Q: The target is rhodniin, a thrombin inhibitor from Rhodnius prolixus.

Target sequence: EGGEPCACPHALHRVCGSDGETYSNPCTLNCAKFNGKPELVKVHDGPCEPDEDEDVCQECDGDEYKPVCGSDDITYDNNCRLECASISSSPGVELKHEGPCRT

Starting minibinder: NLILFFVLLKMIIKIFSQPAGTEEGMIERYKSYKRLRRTLRYNKDKISLKQLRKMIRFVEKNYSMKDPFASLIVRILKKMAKKKQ

This is the structural model for those sequences.
């Protein structure tokens, strides 16, 4: 607990803290809480970082097909897909017009 | 879970505290958005319908829906809220 280095097991059970740090197990998160981060809580099991090439546009999967043309001249299946492309690019992709891009 | 609710609000605020007009700021916004999305997904059972609705109102009140981050965050929250009804 406080005052001395925490004696935590070597068990690897990664947890994500509210401070954005990945802790090796709940004990190490608790140790950080008592040693300077009293508001620290676990926000989920597993590391904070995304697993891999997680599909960040997955929330668009259920949207209807309503094609739009982006400022990059790419046809997107719907406005959701255009918005998702915009958050991963700099500068962002803006709506050029509704409907597919012209050939 | 009230603590988780306020943690999530802070994550939302952090996304929009990063500058949108620079490459560095957009990279940091995207990273913060991914952390929020992951936290929401892993905690869907710990967030009440009432809390989800409060988060939706917060984003719509404080940020433009023309901002793709704001639009996508509201979309995620609305889908989570629909599944709880």
């Amino acid at each position: 607990e406080g005052g001395e280095p925490c004696a935590c097991p070597h068990a690897l059970h990664r947890v994500c803290g509210s401070d954005g740090e990945t802790y090796s197990n709940p004990c190490t998160l608790n140790c950080a809480k008592f040693n300077g981060k009293p508001e620290l809580v676990k926000v989920h099991d597993g590391p904070c970082e995304p697993d891999e090439d997680e599909d960040v546009c997955q929330e668009c999967d259920g949207d209807e097909y309503k094609p739009v043309c982006g400022s990059d001249d790419i046809t997107y299946d719907n406005n959701c897909r255009l918005e998702c492309a915009s958050i991963s690019s700099s500068p962002g992709v803006e709506l050029k017009h509704e409907g597919p891009c012209r050939t | 879970n009230l603590i988780l609710f306020f943690v999530l609000l802070k994550m939302i605020i952090k996304i929009f505290s990063q500058p949108a007009g620079t490459e560095e700021g957009m990279i940091e916004r995207y990273k913060s958005y991914k952390r929020l999305r992951r936290t929401l997904r892993y905690n869907k059972d710990k967030i009440s319908l009432k809390q989800l609705r409060k988060m939706i109102r917060f984003v719509e009140k404080n940020y433009s829906m023309k901002d793709p981050f704001a639009s996508l965050i509201v979309r995620i929250l609305k889908k989570m809220a629909k599944k709880k009804q």

All structures and binding effects here are predictions, and experiments might show otherwise.

The first mutant has Arg38Ala and Pro68Tyr. Binder Arg38 rests on target His44 and Pro50, hydrogen-bonds to nearby backbone and forms a salt bridge with target Glu54. Binder Pro68 touches target Glu83, Ser86 and Ile87. Gain, loss, or wash?

A: A large predicted loss, with no reliable placement on the target. Alanine cannot replace arginine's charge or reach, which may explain it, but the tyrosine could also contribute. The starting design remains the parent, the best so far, on which changes are made.

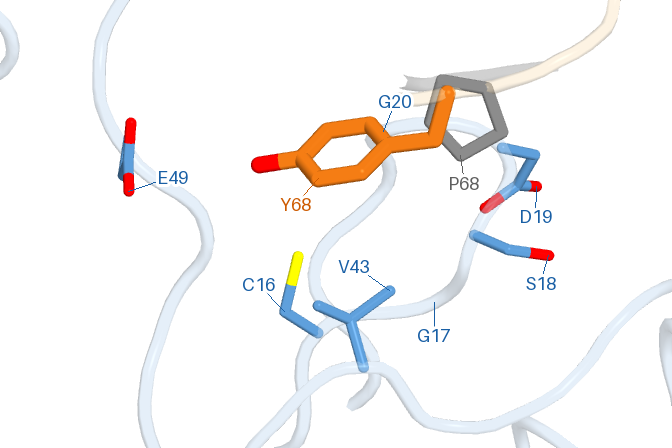
Pro68Tyr near target Ser18, Val43 and Glu49, with the old binder laid onto the new pose, the old side chain gray, the new orange and target residues blue. These views use one predicted model apiece and draw its polar contacts as dashes; the discussion ignores those that don't recur across predictions.

Q: Binder Phe69, in helix 4, lies against target Ile87. Is binding diminished in the Phe69Gly mutant?

A: Yes, predicted binding is diminished, and the pose becomes uncertain. Glycine probably both uncovers the hydrophobic isoleucine and loosens the helix.

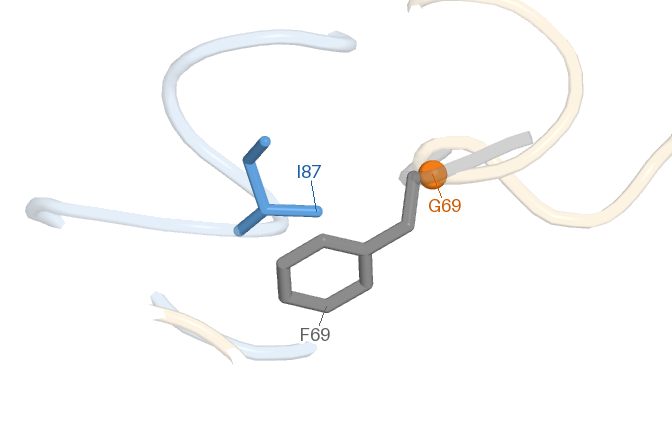
Phe69Gly beside target Ile87.

Q: Binder Lys54, in helix 3, has no steady target contact. Would Lys54Glu strengthen the grip?

A: Yes, it strengthens modelled binding, and this becomes the parent. The glutamate makes no lasting contact either, so contacts do not explain the gain.

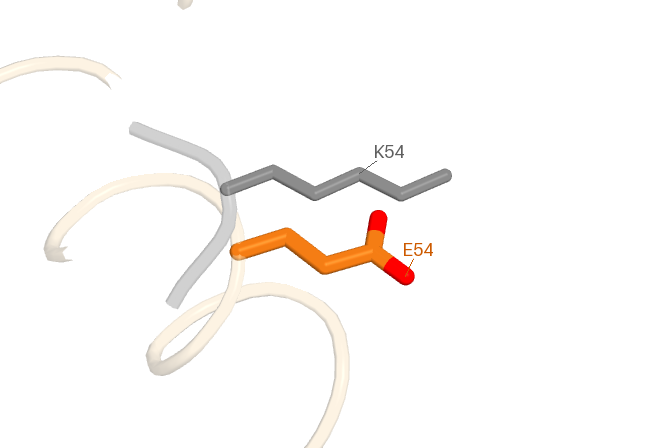
Lys54Glu, with no target residue close enough to draw.

Q: Binder Thr39, in helix 2, sits against target Val43. Quick check on Thr39Trp: gain, loss, or wash?

A: A large computed loss, leaving no dependable pose. The bulky ring probably cannot fit where the helix meets this target strand.

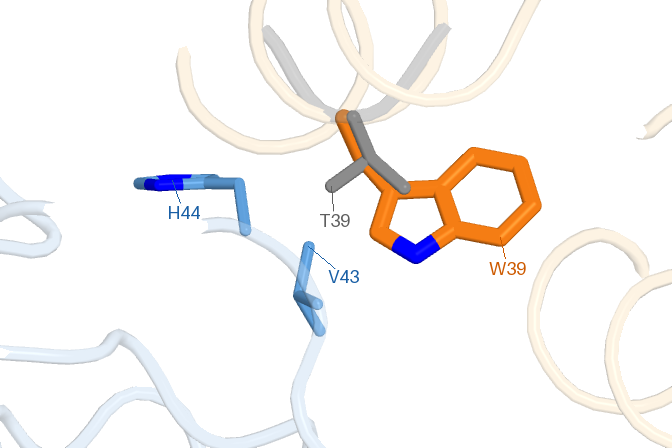
Thr39Trp beside target Val43 and His44.

Q: Binder Met26, in helix 2, grazes target Ser86, while binder Gln18 in a loop and Glu60 in helix 3 lack steady contacts. Do Gln18Gly, Met26Gln and Glu60Lys diminish binding?

A: No, predicted binding is about the same, and the parent stays. Binder Gln26 hydrogen-bonds to the backbone of target Ser86 and Ser89 and touches Ser90. Contacts lost by binder Lys34 and Arg37 may offset that.

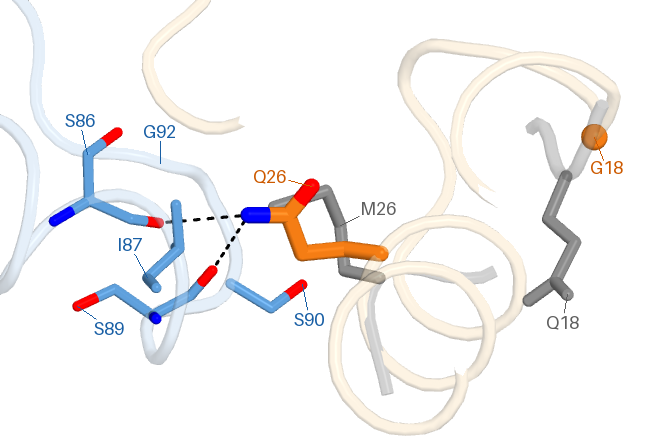
Met26Gln and Gln18Gly, with target Ser86, Ser89 and Ser90.

Q: Binder Phe6, in helix 1, has no regular target partner. Would Phe6Leu, with Met26His and Glu60Lys, tighten the grip?

A: Yes, binding is predicted to strengthen, and all three changes enter the parent. Binder His26 hydrogen-bonds to the backbone of target Ile87 and rests against Ile87 and Pro91. The other two make no steady contact, so the ring, able both to pack and to bond, is the likeliest contributor, though it is not tested alone.

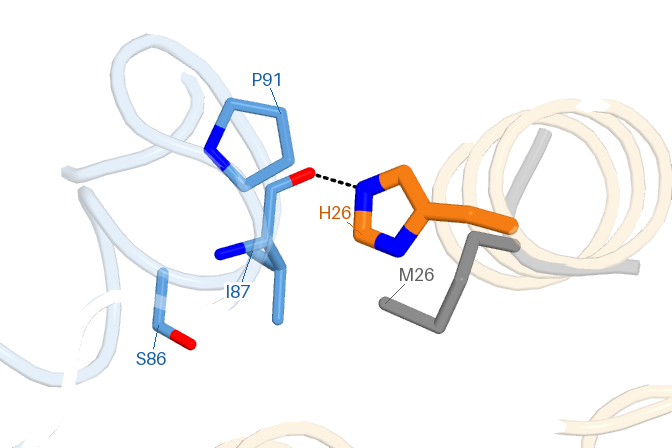
Met26His beside target Ser86, Ile87 and Pro91.

Q: Binder Ile3, in helix 1, touches target Val41, while binder Ile13 and Lys61 have no steady partners. Ile3Leu, Ile13Arg and Lys61Asn: gain, loss, or wash?

A: A predicted wash, so none is kept. Leucine, similarly hydrophobic, still meets target Val41, and the other two remain unengaged. Binder Arg37 trades its salt bridge with target Glu54 for one with Asp53, suggesting that this acidic loop offers alternative partners.

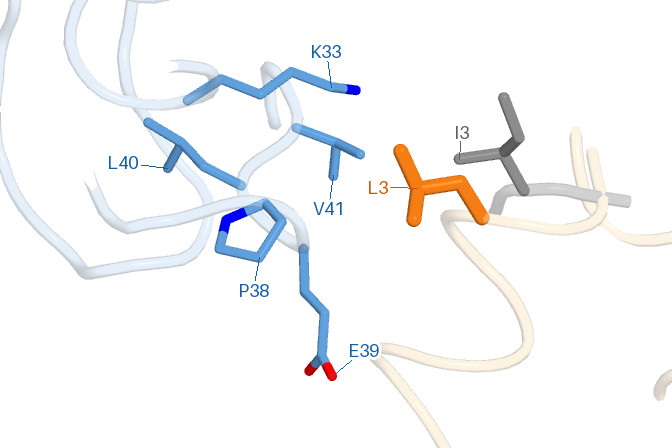
Ile3Leu near target Glu39, Leu40 and Val41.

Q: Binder His26 holds target Ile87 and Pro91, while binder Ile13 and the loop residue Ser64 hold nothing steadily. Is binding diminished with Ile13Arg, His26Asn and Ser64Asn?

A: Yes, computed binding is diminished. None of the new residues keeps a target contact. Asparagine may be too small to fill the ring's place, although the other changes cannot be excluded.

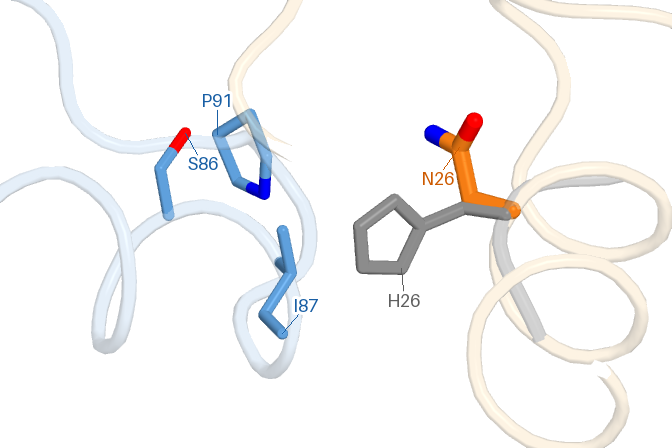
His26Asn with target Ser86, Ile87 and Pro91.

Q: In helix 2, binder Arg35 touches target Gly20, binder Arg38 engages target His44, Pro47, Pro50 and Glu54, and binder Thr39 meets target Val43. Would Arg35Val, Arg38Phe and Thr39Leu strengthen the grip?

A: No, they weaken the modelled grip. The valine touches target Cys48, the phenylalanine lies along target Cys48 to Pro50, and the leucine only brushes the surface. Binder Asn43 also loses its backbone hydrogen bond. Hydrophobic packing seems a poor substitute for the polar bonds here.

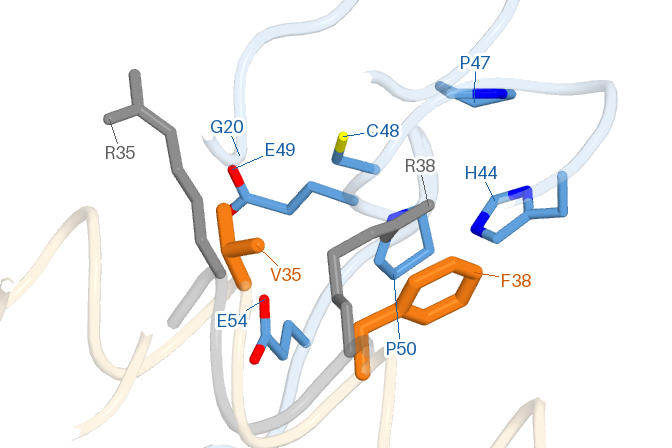
Arg38Phe and Arg35Val near target Gly20, Cys48, Pro50 and Glu54.

Q: Binder Ile76, in helix 4, leans on target Glu59. Is Ile76Tyr a gain, a loss, or a wash?

A: A wash in the predictions, so isoleucine stays. Tyrosine leans on the same glutamate, suggesting room for a larger side chain but little reward for it.

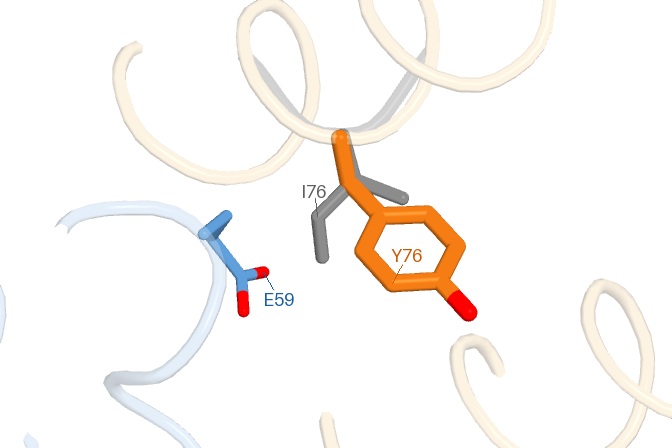
Ile76Tyr beside target Glu59.

Q: Binder Tyr30 covers target Ile87 and Ser88. Binder Arg37 and Arg41 both form salt bridges with target Glu54, and the former also with target Glu59. Do Tyr30Leu, Arg37Lys and Arg41Tyr diminish binding?

A: Yes, binding is expected to fall. The leucine retains only target Ile87, the lysine still pairs with target Glu59, and the new tyrosine finds no steady partner. Binder Arg38 also lets go of target Glu54, so losing the positive charges around that acid is a plausible cause.

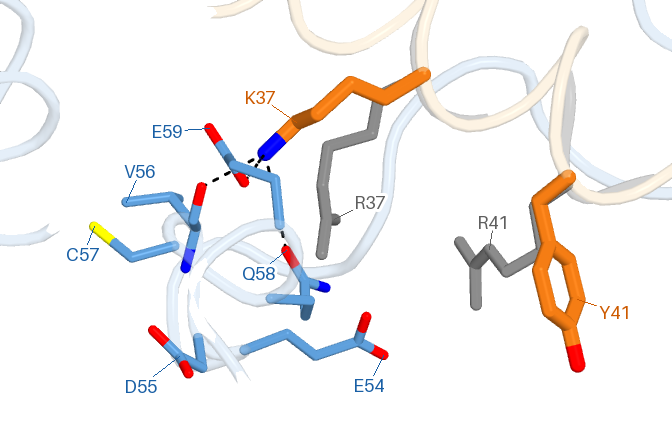
Arg37Lys and Arg41Tyr with target Glu54 through Glu59.

Q: Binder Asn43 hydrogen-bonds to the backbone of target Val43, and binder Leu72 nestles against target Glu83, Cys84 and Ile87. Would Asn43Met and Leu72His, with Arg38Phe at the acidic loop, strengthen the hold?

A: No, the predicted hold is far weaker, and the binder shifts. The phenylalanine now lies by target Ser18 and Gly20, the methionine only skims the strand, and the histidine hydrogen-bonds to target Glu59 and Glu83. These bonds apparently cannot make up for disturbing several anchors together.

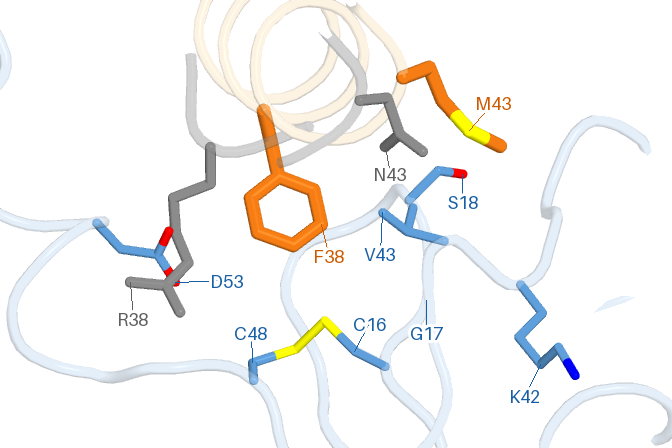
Arg38Phe and Asn43Met near target Cys16, Ser18, Val43 and Asp53.

Q: Ile3Trp, Arg38Thr and Ile76Gly replace binder residues that meet target Val41, Glu54 and Glu59, respectively. Gain, loss, or wash?

A: A large predicted loss, with a displaced pose. Neither tryptophan nor threonine holds the target, and glycine hardly reaches target Glu59. Support probably fails across the interface, so no single change can be blamed.

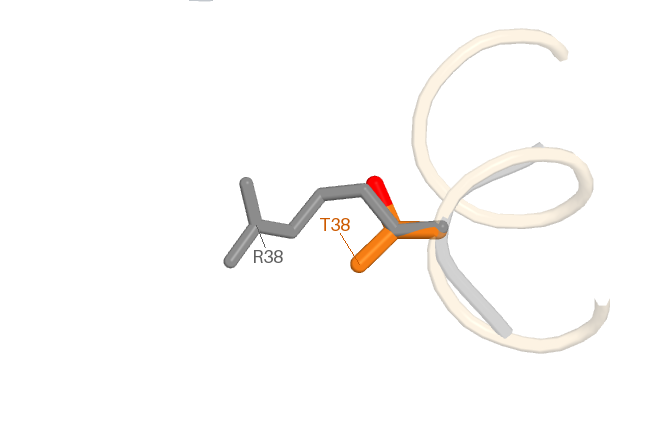
Arg38Thr, with the old binder laid onto the new pose and no target residue near enough to draw.

Q: Binder Pro68, Phe69 and Ser71 meet the target helix at Glu83 and Ile87, the serine through a hydrogen bond. Is binding diminished with Pro68Lys, Phe69Leu and Ser71His?

A: Yes, greatly, in the predictions. Yet the lysine gains a salt bridge with target Glu94, and the other two keep their partners. Binder His26 loses its backbone hydrogen bond and other contacts rearrange, but this does not clearly explain so large a drop.

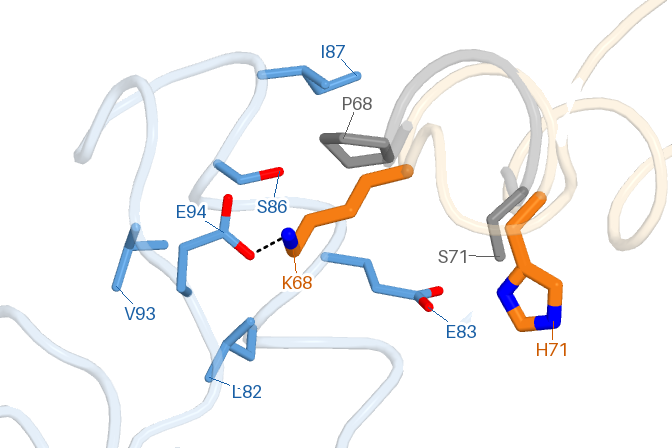
Pro68Lys and Ser71His near target Glu83, Ser86 and Glu94.

Q: Would Ile76Asn, where the binder's isoleucine rests on target Glu59, strengthen the grip?

A: No, it weakens the computed grip, even though asparagine hydrogen-bonds to that glutamate. Binder Arg38 also switches from target Glu54 to Asp51. Since tyrosine is tolerated, binder position 76 seems to need a sizeable nonpolar surface more than a hydrogen bond.

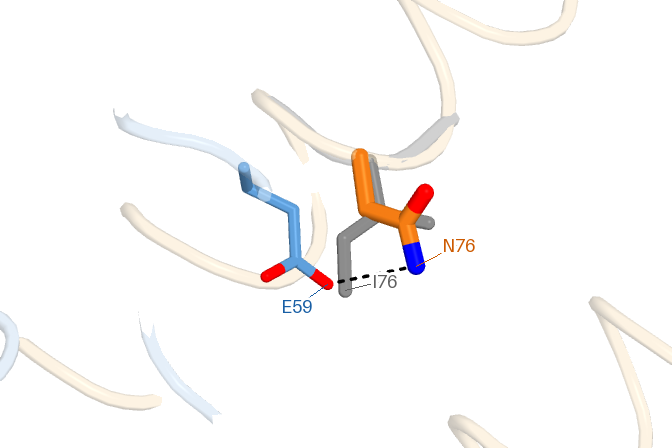
Ile76Asn beside target Glu59.

Q: Binder Val7 touches target Ser18, while binder Arg75 lies on target Glu59 and Cys80 and pairs with Asp63. Quick check on Val7Arg with Arg75Pro: gain, loss, or wash?

A: A large modelled loss, with no trustworthy arrangement of the complex. Proline cannot form the salt bridge and probably disrupts helix 4, while the new arginine may crowd the contact at helix 1.

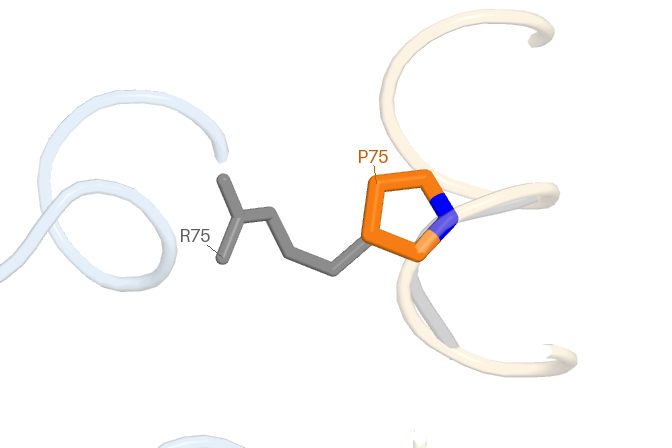
Arg75Pro, with the old binder laid onto the new pose and no target residue within drawing range.

Q: Binder Ile27 and Glu28, in helix 2, lack steady target contacts. Do Ile27Lys and Glu28Met diminish binding?

A: No, predicted binding is slightly enhanced, and this mutant becomes the parent. Neither new residue engages the target, so contacts offer no explanation. Extra positive charge might suit the acidic target, but the predicted gain with Lys54Glu argues against a simple charge rule.

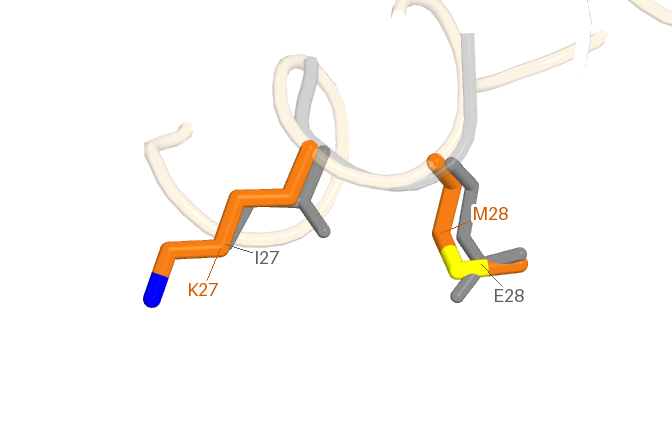
Ile27Lys and Glu28Met, with no target residue close enough to show.

Q: Binder His26 bonds to the backbone of target Ile87, and binder Lys79 to that of target Glu59. Would His26Val with Lys79Asn strengthen the grip?

A: No, the expected grip is far weaker. The valine touches target Ser90 instead, and the asparagine scarcely reaches target Glu59. Losing both hydrogen bonds is a likely cause, since valine's side chain cannot form one and asparagine is much shorter than lysine.

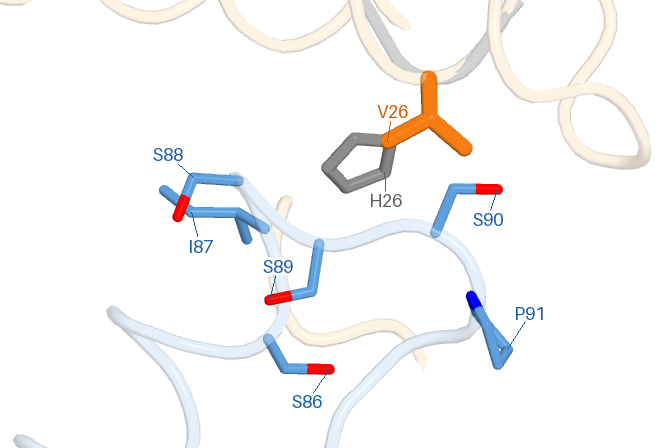
His26Val with target Ser86 through Pro91.

Q: Binder Ile3 meets target Val41, binder His26 meets target Ile87 and Pro91, and binder Lys14 has no steady partner. Ile3Leu, Lys14Met and His26Asn: gain, loss, or wash?

A: A predicted loss. The leucine preserves its contact, while methionine and asparagine make none that lasts. Both mutants carrying His26Asn fare worse, which points to the missing histidine without isolating it.

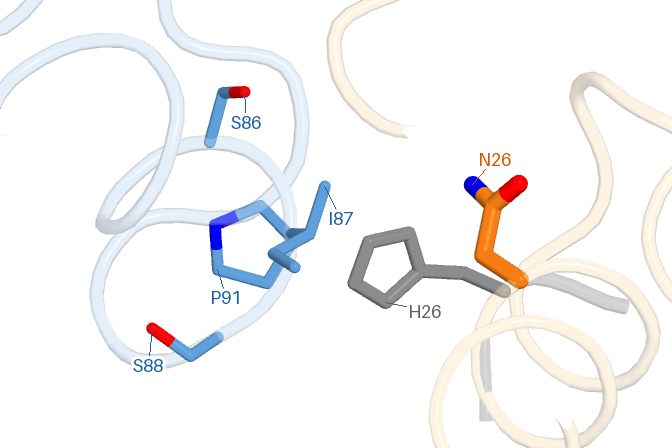
His26Asn near target Ile87, Ser88 and Pro91.

Q: Which design is best overall?

A: The one carrying Phe6Leu, Met26His, Ile27Lys, Glu28Met, Lys54Glu and Glu60Lys. It is predicted to bind far better than the start, with moderate confidence in the modelled interface.

Final sequence: NLILFLVLLKMIIKIFSQPAGTEEGHKMRYKSYKRLRRTLRYNKDKISLKQLREMIRFVKKNYSMKDPFASLIVRILKKMAKKKQ

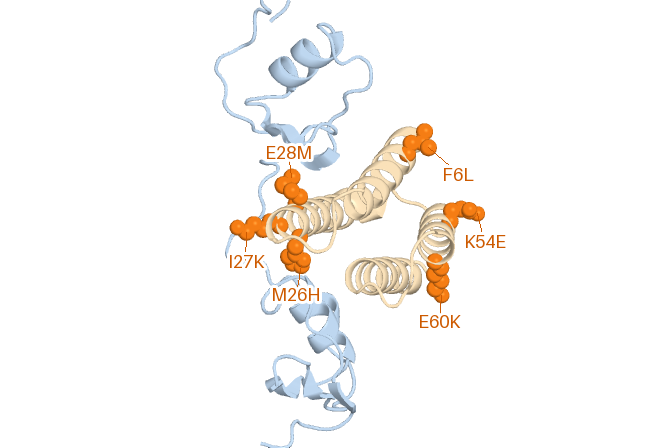
The final complex, with the target pale blue, the binder pale orange and side chains that differ from the start as orange spheres.

Q: What does this target want from a binder?

A: The predictions favor an interface carried by helices 2 and 4, with long, positive side chains facing the target's acids. Binder Arg37, Arg38 and Arg41 gather around target Glu54, binder Arg75 pairs with target Asp63, and binder Lys79 reaches the backbone of target Glu59.

Around target Ile87, they favor rings and hydrophobic side chains: binder Tyr30, Tyr33, Pro68, Phe69 and Leu72, with His26 adding a hydrogen bond to the target's backbone. At target Val43, they favor a compact residue such as binder Thr39 and a hydrogen-bonding one such as binder Asn43. Binder position 76 suits isoleucine or tyrosine.

Single changes argue against tryptophan at binder position 39, glycine at 69 and asparagine at 76. Combined changes argue, less directly, against removing the interface arginines or His26, or placing proline in the middle of helix 4. A new hydrogen bond or salt bridge does not guarantee better predicted binding, and positions outside the interface can still improve it.